The site considered here, on a nucleotidyltransferase from Rathayibacter iranicus, poses a mixed chemical problem. Hydrophobic side chains on a helix lie close to charged groups and to a strand whose backbone can form hydrogen bonds. A binder must cover the nonpolar surface without stripping polar groups of water and leaving them unpartnered. All structures and binding outcomes described here come from calculation, not experiment.

Target sequence: MLDRLLRAARLRPSIALEYLADDIRRLAHDHGLTDVRVFGSSARGTDDERSDVDLLVVAEPAVDFLRLAAFRARAEEILGFPVDVVVDVDGNDTVSGIRREAIPL

Starting nanobody: EVQLVESGGGLVRAGGSLRLSCAASLRTSSSSNYAMGWFRQDPGKEREFVAAILMRQGLTSYPDSVKGRFTISKDNARNAVYLQMNNLKPEDTAVYYCAVDGGVSSRGPPGLYWGQGTQVTVSS

Predicted complex (target, then binder):
């Protein structure tokens, strides 16, 4: 058992994401979400144990409120940190800055 | 933990309008992109999605059954949403439930929180 590795992943979001990326991508796919990217403190490497995980996703074929909420809740359980999810859509002012900052999960 | 205060339901004739309101009592202010929305339910049926808005992005979603007739809007300062229902039809008769994804910035468990519902009745 790599118990030390699992404990280290809970030190801050960026470490958890490093080891659990495949699980999060699979979870996203199961909820109709693709192209999962990270932004915010985890993307900049300035995160700490109190930071949120900030994810940018594409919803296919369209945004589904229940599936998005379920994804967010389950992602929090997997990662052990609060998760915020932004949906990447054209023409949304919130997204343009995030899109430029975001890096692949 | 999260309380939802709903209002605006009632009886209206077909072709009429109603405006529903819902405010969530969140303990902490949040800039997160949490979702709020509306569902409706006839007795003996599953809840049907009606409208949702992402509170940071302002991105809205509607099923075809209400698109063009219903509009959801938000007030971030009050953690509130409103549902403007125009050109109401008898098939819109239902109990309307407000919902909020309260896990991101609330102290309660993650997941959806539901109001007690408000009756909307559309008569012929």
């Amino acid at each position: 058992m790599l118990d030390r590795l699992l404990r280290a992943a809970r030190l801050r979001p960026s470490i958890a994401l490093e080891y659990l990326a495949d699980d999060i991508r699979r979870l996203a796919h199961d909820h109709g979400l693709t192209d999962v990217r990270v932004f915010g403190s985890s993307a900049r490497g300035t995160d700490d144990e109190r930071s949120d995980v900030d994810l940018l996703v594409v919803a296919e074929p369209a945004v589904d409120f229940l599936r998005l909420a379920a994804f967010r809740a389950r992602a929090e359980e997997i990662l052990g940190f609060p998760v915020d999810v932004v949906v990447d859509v054209d023409g949304n002012d919130t997204v343009s800055g995030i899109r430029r900052e975001a890096i692949p999960l | 933990e999260v309380q939802l205060v709903e209002s605006g339901g009632g009886l209206v004739r077909a072709g009429g309008s109603l405006r529903l309101s819902c405010a969530a009592s969140l303990r902490t202010s949040s800039s997160s992109n949490y979702a709020m929305g509306w569902f409706r339910q006839d007795p003996g049926k599953e809840r049907e999605f009606v409208a949702a808005i992402l509170m940071r992005q302002g991105l809205t979603s509607y099923p075809d059954s209400v698109k063009g007739r219903f509009t959801i809007s938000k007030d971030n300062a009050r953690n509130a949403v409103y549902l403007q229902m125009n050109n109401l039809k008898p098939e819109d008769t239902a109990v309307y439930y407000c919902a909020v994804d309260g896990g991101v910035s609330s102290r309660g468990p993650p997941g959806l929180y539901w109001g007690q519902g408000t009756q909307v009745t559309v008569s012929s």

Residues are numbered sequentially along each chain, not by an antibody scheme. Each step makes swaps in the binder and is compared with the parent, the best design so far.

## Step 1: S32Y+A52M+D101Q

In the starting binder, Ser32 in CDR1 grazes target Asp84, Ala52 in CDR2 rests on target Phe65, and Asp101 in CDR3 meets target Ala69 and forms a salt bridge with target Arg72. Predicted affinity is much lower after the swaps, and no reliable pose emerges. Glutamine cannot keep the ion pair and the larger side chains may crowd the interface, but these effects cannot be separated.

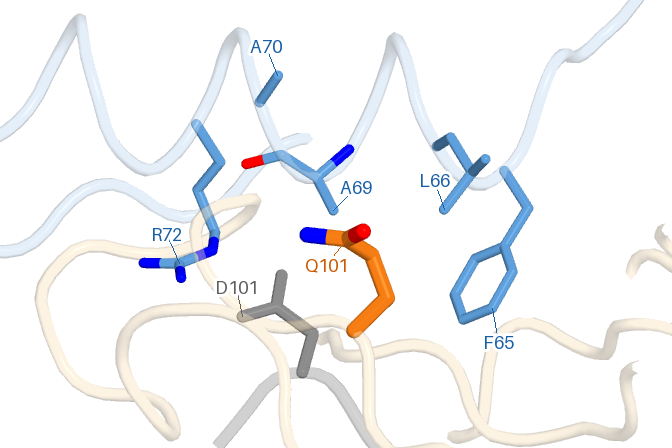
D101Q overlaid on the parent's pose near target Ala69 and Arg72, with the old side chain gray, the new one orange and target residues blue. Dashes in these pictures mark polar contacts in a single prediction; the description keeps to bonds found in a majority of the models.

## Step 2: S32D+D101I+P110Y

Binder Ser32 and Asp101 change again, along with CDR3 Pro110, which lies against target Ala73. Predicted binding is far weaker. In a shifted pose, binder Ile101 meets target Phe65 and Leu66, binder Tyr110 hydrogen-bonds to target Arg72, and binder Asp32 has no steady partner. The new contacts probably cannot offset losing both the salt bridge and the hydrogen bonds from binder Asn33 to target Asp84 and Val85.

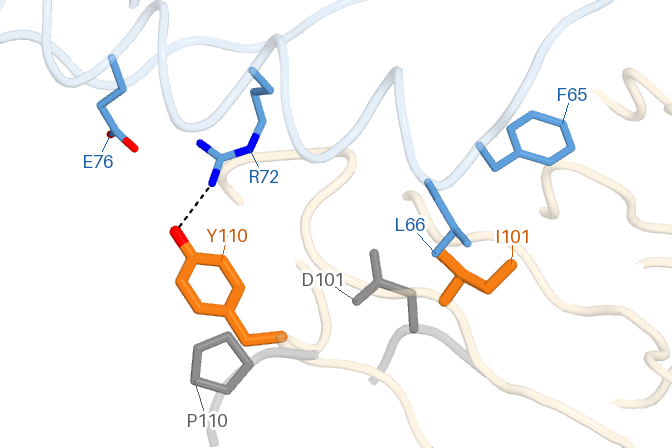
D101I+P110Y near target Phe65, Leu66 and Arg72, with the parent overlaid on the new pose.

## Step 3: L59I+D101G

Binder Leu59 in CDR2 touches target Val89, while binder Asp101 pairs with target Arg72. Swapping both lowers predicted affinity sharply. The pose moves, and binder Ile59 reaches target Val63, Val87 and Val89, but binder Gly101 holds nothing and Asn33 loses its bond to target Asp84. Broader hydrophobic contact apparently does not replace these polar links.

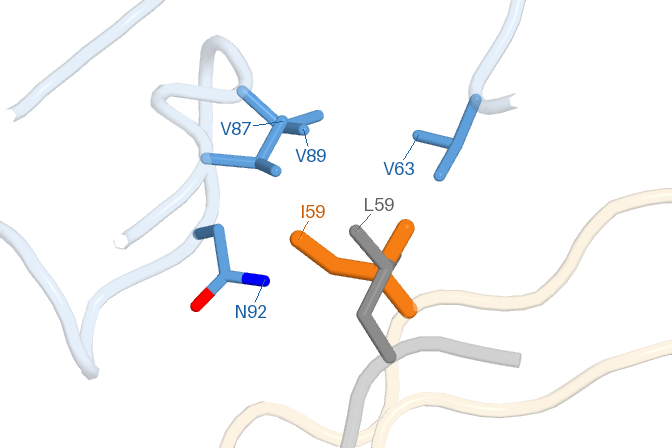
L59I among target Val63, Val87 and Val89.

## Step 4: G37W+G103H

Binder Gly37 in CDR1 has no steady contact, and Gly103 in CDR3 only brushes target Arg72 and Glu76. Predicted binding is stronger, and the variant becomes the parent. Binder Trp37 covers target Phe65 and Leu66, although framework Phe39 loses its contact with the latter. Binder His103 meets target Ala73 and hydrogen-bonds to target Glu76. Either new side chain could explain the gain.

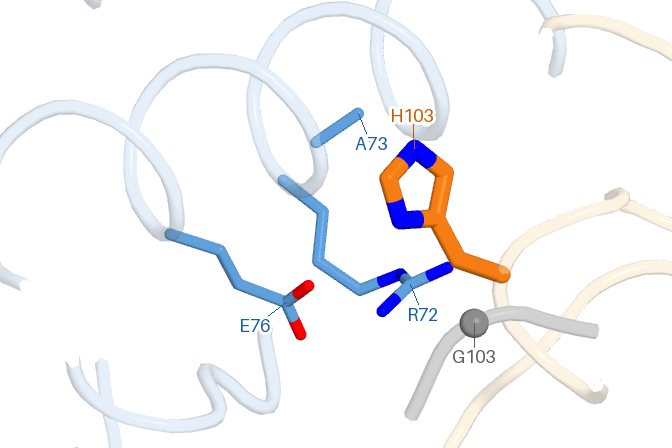
G103H beside target Arg72, Ala73 and Glu76.

## Step 5: S32R+L54Y

Binder Ser32 still grazes target Asp84, and Leu54 in CDR2 lies on target Phe65 and Leu68. This pair of swaps gives lower predicted affinity. Binder Arg32 forms a salt bridge with target Asp52 and leans on target Asp84, while binder Tyr54 keeps the leucine's partners. These contacts do not explain the decline.

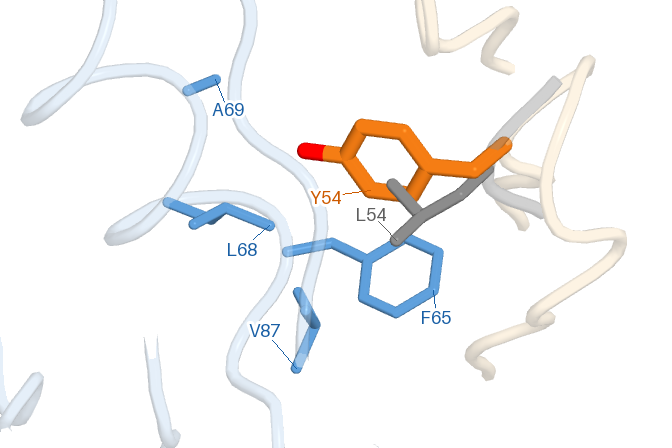
L54Y next to target Phe65 and Leu68.

## Step 6: S32R+W37G+L54Y

The same two swaps now accompany removal of binder Trp37 from target Phe65 and Leu66. Predicted affinity is higher, making this the new parent. Binder Arg32 again pairs with target Asp52, binder Tyr54 now lies on target Val63 and Leu68, and framework Phe39 covers target Phe65 and Leu66. Binder Arg56 loses a salt bridge to target Asp84.

Only position 37 differs from step 5, so glycine is favored over tryptophan in this background. Tryptophan and tyrosine may compete for room around target Phe65.

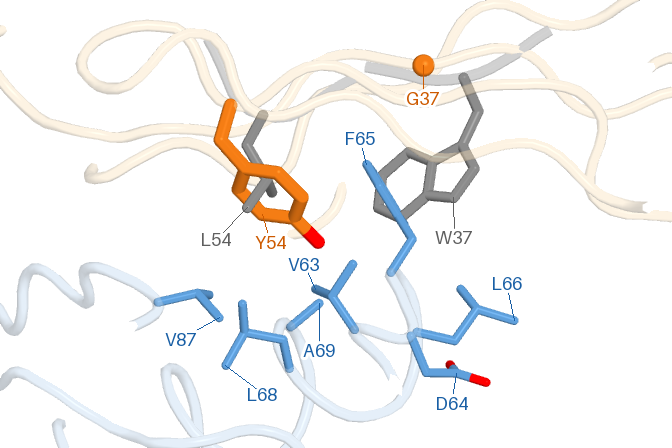
L54Y+W37G around target Val63, Phe65, Leu66 and Leu68.

## Step 7: A99L+L112D

Binder Ala99 and Leu112, both in CDR3, rest on target Phe65. Their replacement leaves predicted affinity about the same, so the parent stays. Binder Leu99 only skims that ring, and Asp112 barely reaches target Arg72. New contacts from binder Phe49 to target Leu66 and binder Tyr54 to target Phe65 may compensate.

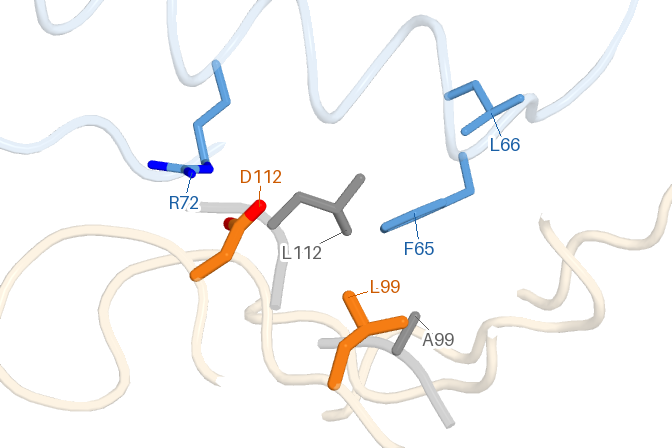
A99L+L112D near target Phe65, Leu66 and Arg72.

## Step 8: N33R+A52R

Binder Asn33 in CDR1 hydrogen-bonds to target Asp84 and the Val85 backbone, and touches target Val86. Binder Ala52 sits on target Phe65. With two arginines, predicted binding is far weaker and the pose is uncertain. A long, charged side chain plausibly suits neither the close approach to the strand nor the nonpolar ring.

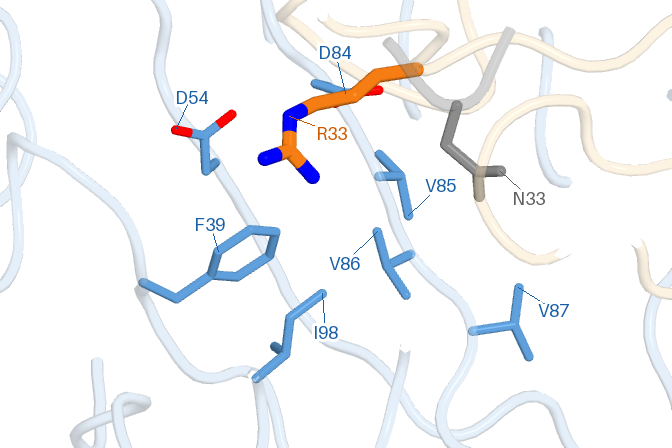
N33R overlaid on the parent's pose beside target Asp84, Val85 and Val86.

## Step 9: Q57D+H103G+P110Y

Binder Gln57 in CDR2 hydrogen-bonds to the target's Val87 backbone and, through its own backbone, to target Asn92. Binder His103 now touches target Pro82, and Pro110 brushes target Glu76. Predicted affinity falls steeply, with no dependable pose. Aspartate is shorter than glutamine and lacks its side-chain hydrogen-bond donor, which may matter, though the other swaps could contribute.

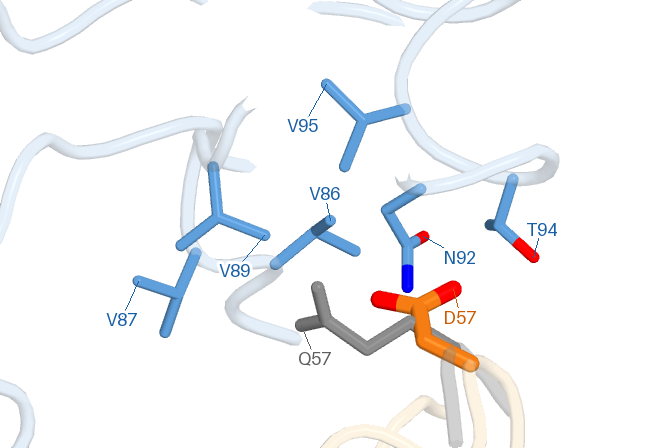
Q57D overlaid on the parent's pose near target Val87, Asn92 and Thr94.

## Step 10: R56N+H103N

Binder Arg56 in CDR2 lies against target Thr94, and binder His103 against target Pro82. The double asparagine variant has weaker predicted binding. Binder Asn56 scarcely reaches the threonine, while Asn103 touches target Arg72 and hydrogen-bonds to target Asp84. Binder Asp101 loses its salt bridge and binder Arg32 sits near the like-charged target Arg72, a possible electrostatic cost.

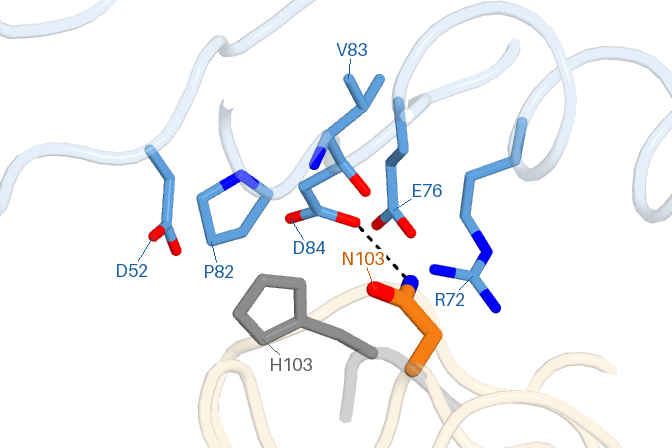
H103N near target Arg72, Pro82 and Asp84.

## Step 11: R32Y+L59N+H103K

In the parent, Arg32 pairs with target Asp52, Leu59 covers target Val63, Val87 and Val89, and His103 meets target Pro82. Predicted affinity is much lower, and the variant cannot be placed reliably. Removing an ion pair and putting a polar amide against three valines are both plausible causes.

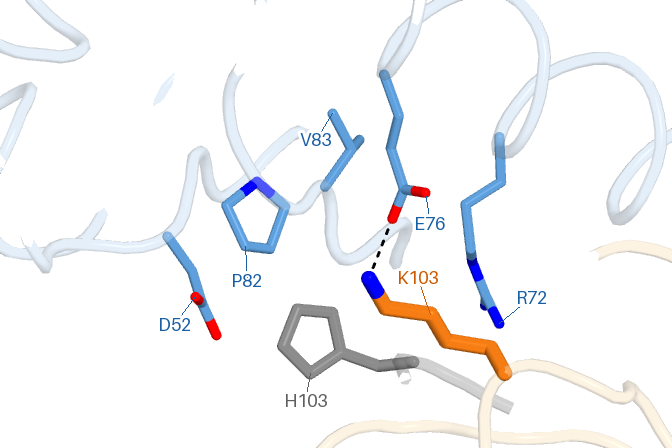
H103K near target Arg72, Glu76 and Pro82.

## Step 12: Y34H+P110A+L112F

Binder Tyr34 in CDR1 and Pro110 only graze target Asp84 and Glu76, respectively, while binder Leu112 rests on target Phe65. Predicted binding is essentially unchanged, and the parent is kept. Binder His34 remains marginal, Ala110 has no steady partner, and Phe112 keeps the leucine's contact. These positions seem tolerant of such changes.

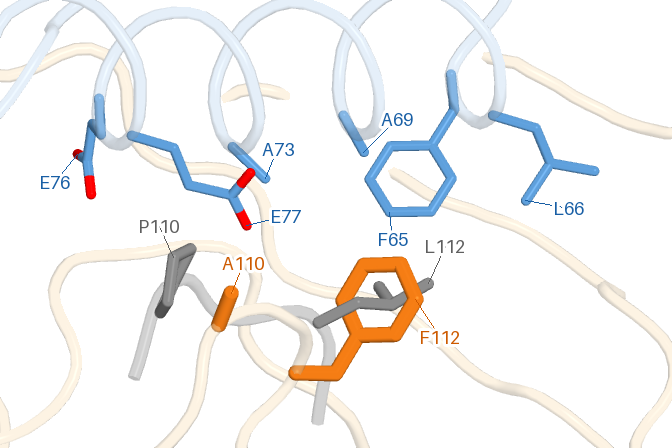
P110A+L112F near target Phe65 and Glu76.

## Step 13: N33F+D101G

Binder Asn33 bonds to the target strand at Asp84 and Val85, and binder Asp101 touches target Phe65 and Ala69 while pairing with target Arg72. The swaps bring a large drop in predicted affinity and leave no credible pose. Neither new residue offers a polar side chain, so two anchors are probably lost together.

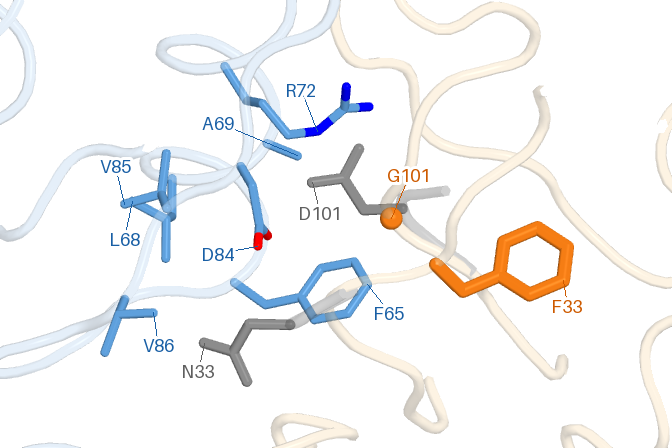
N33F+D101G overlaid on the parent's pose near target Arg72, Asp84 and Val85.

## Step 14: H103F+L112I

Binder His103 contacts target Pro82, and binder Leu112 contacts target Phe65. Predicted binding strengthens, and this variant takes over as parent. Binder Ile112 spans target Phe65 and Ala69, while Phe103 has no steady contact. Binder Arg32 gains a salt bridge to target Glu76 and a hydrogen bond to the target's Val83 backbone, despite lying near target Arg72. The benefit may therefore be partly indirect, and neither swap can be credited alone.

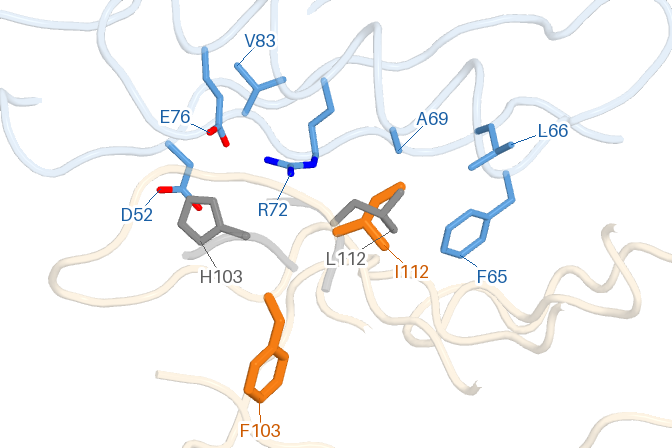
H103F+L112I near target Phe65, Ala69, Arg72 and Glu76.

## Step 15: R32S+Q57D+I112A

Binder Arg32 pairs with target Asp52 and Glu76, Gln57 bonds to target Val87 and Asn92, and Ile112 covers target Phe65 and Ala69. Shortening all three makes predicted binding far weaker, with no trustworthy pose. The loss probably reflects contacts removed from all three loops at once.

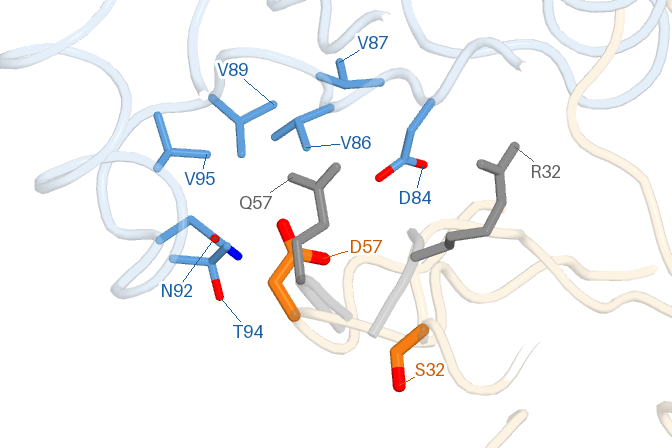
R32S+Q57D overlaid on the parent's pose near target Asp84, Val87 and Asn92.

## Step 16: N33R+G111N

Binder Asn33 retains its bonds to target Asp84 and Val85, and Gly111 in CDR3 brushes target Arg72. Predicted affinity is far lower, and the pose is unresolved. Disrupted bonding to the strand would fit the other variants at position 33, although losing glycine's flexibility could also matter.

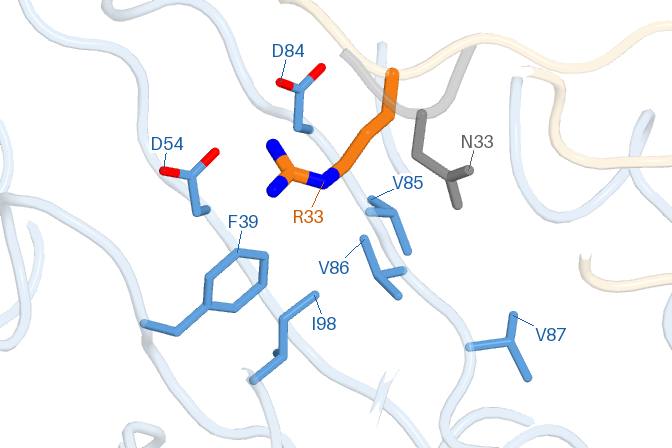
N33R beside target Asp84, Val85 and Val86.

## What the target asks of a binder

The best design is that of step 14, which differs from the start by S32R+L54Y+G103F+L112I. Its predicted binding is far stronger than the starting nanobody's, and its interface is modelled with confidence.

Final sequence: EVQLVESGGGLVRAGGSLRLSCAASLRTSSSRNYAMGWFRQDPGKEREFVAAIYMRQGLTSYPDSVKGRFTISKDNARNAVYLQMNNLKPEDTAVYYCAVDGFVSSRGPPGIYWGQGTQVTVSS

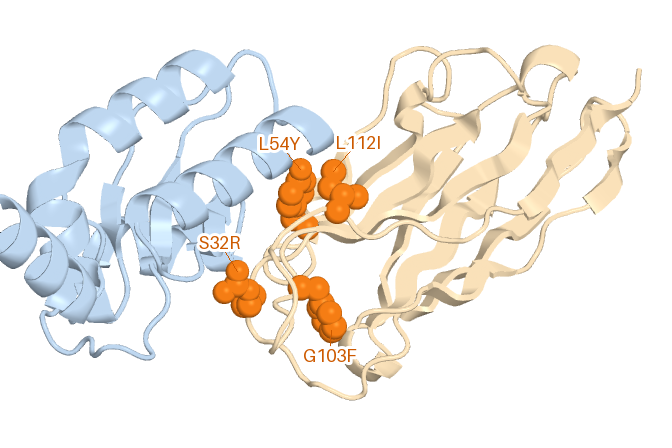
The final complex, with the target pale blue, the binder pale orange and side chains that differ from the start shown as orange spheres.

The predictions favor a hydrophobic cover over target Phe65 and its neighbors, supplied by binder Phe39, Phe49, Tyr54 and Ile112 together with the small Ala35, Ala52 and Ala99. Binder Leu59 extends this cover across the target's valines.

Around it, the predictions favor precisely placed polar groups: arginine at binder position 32 for target Asp52 and Glu76, aspartate at 101 for target Arg72, and the amides of Asn33 and Gln57 for the target's backbone at Val85 and Val87. Every variant replacing Asn33, Gln57 or Asp101 has much weaker predicted binding, although each also carries other swaps.

Binder positions 34, 110 and 112 appear to allow some variation. The predictions argue against enlarging Ala52, combining Trp37 with Arg32 and Tyr54, or giving up the polar anchors for additional hydrophobic contact.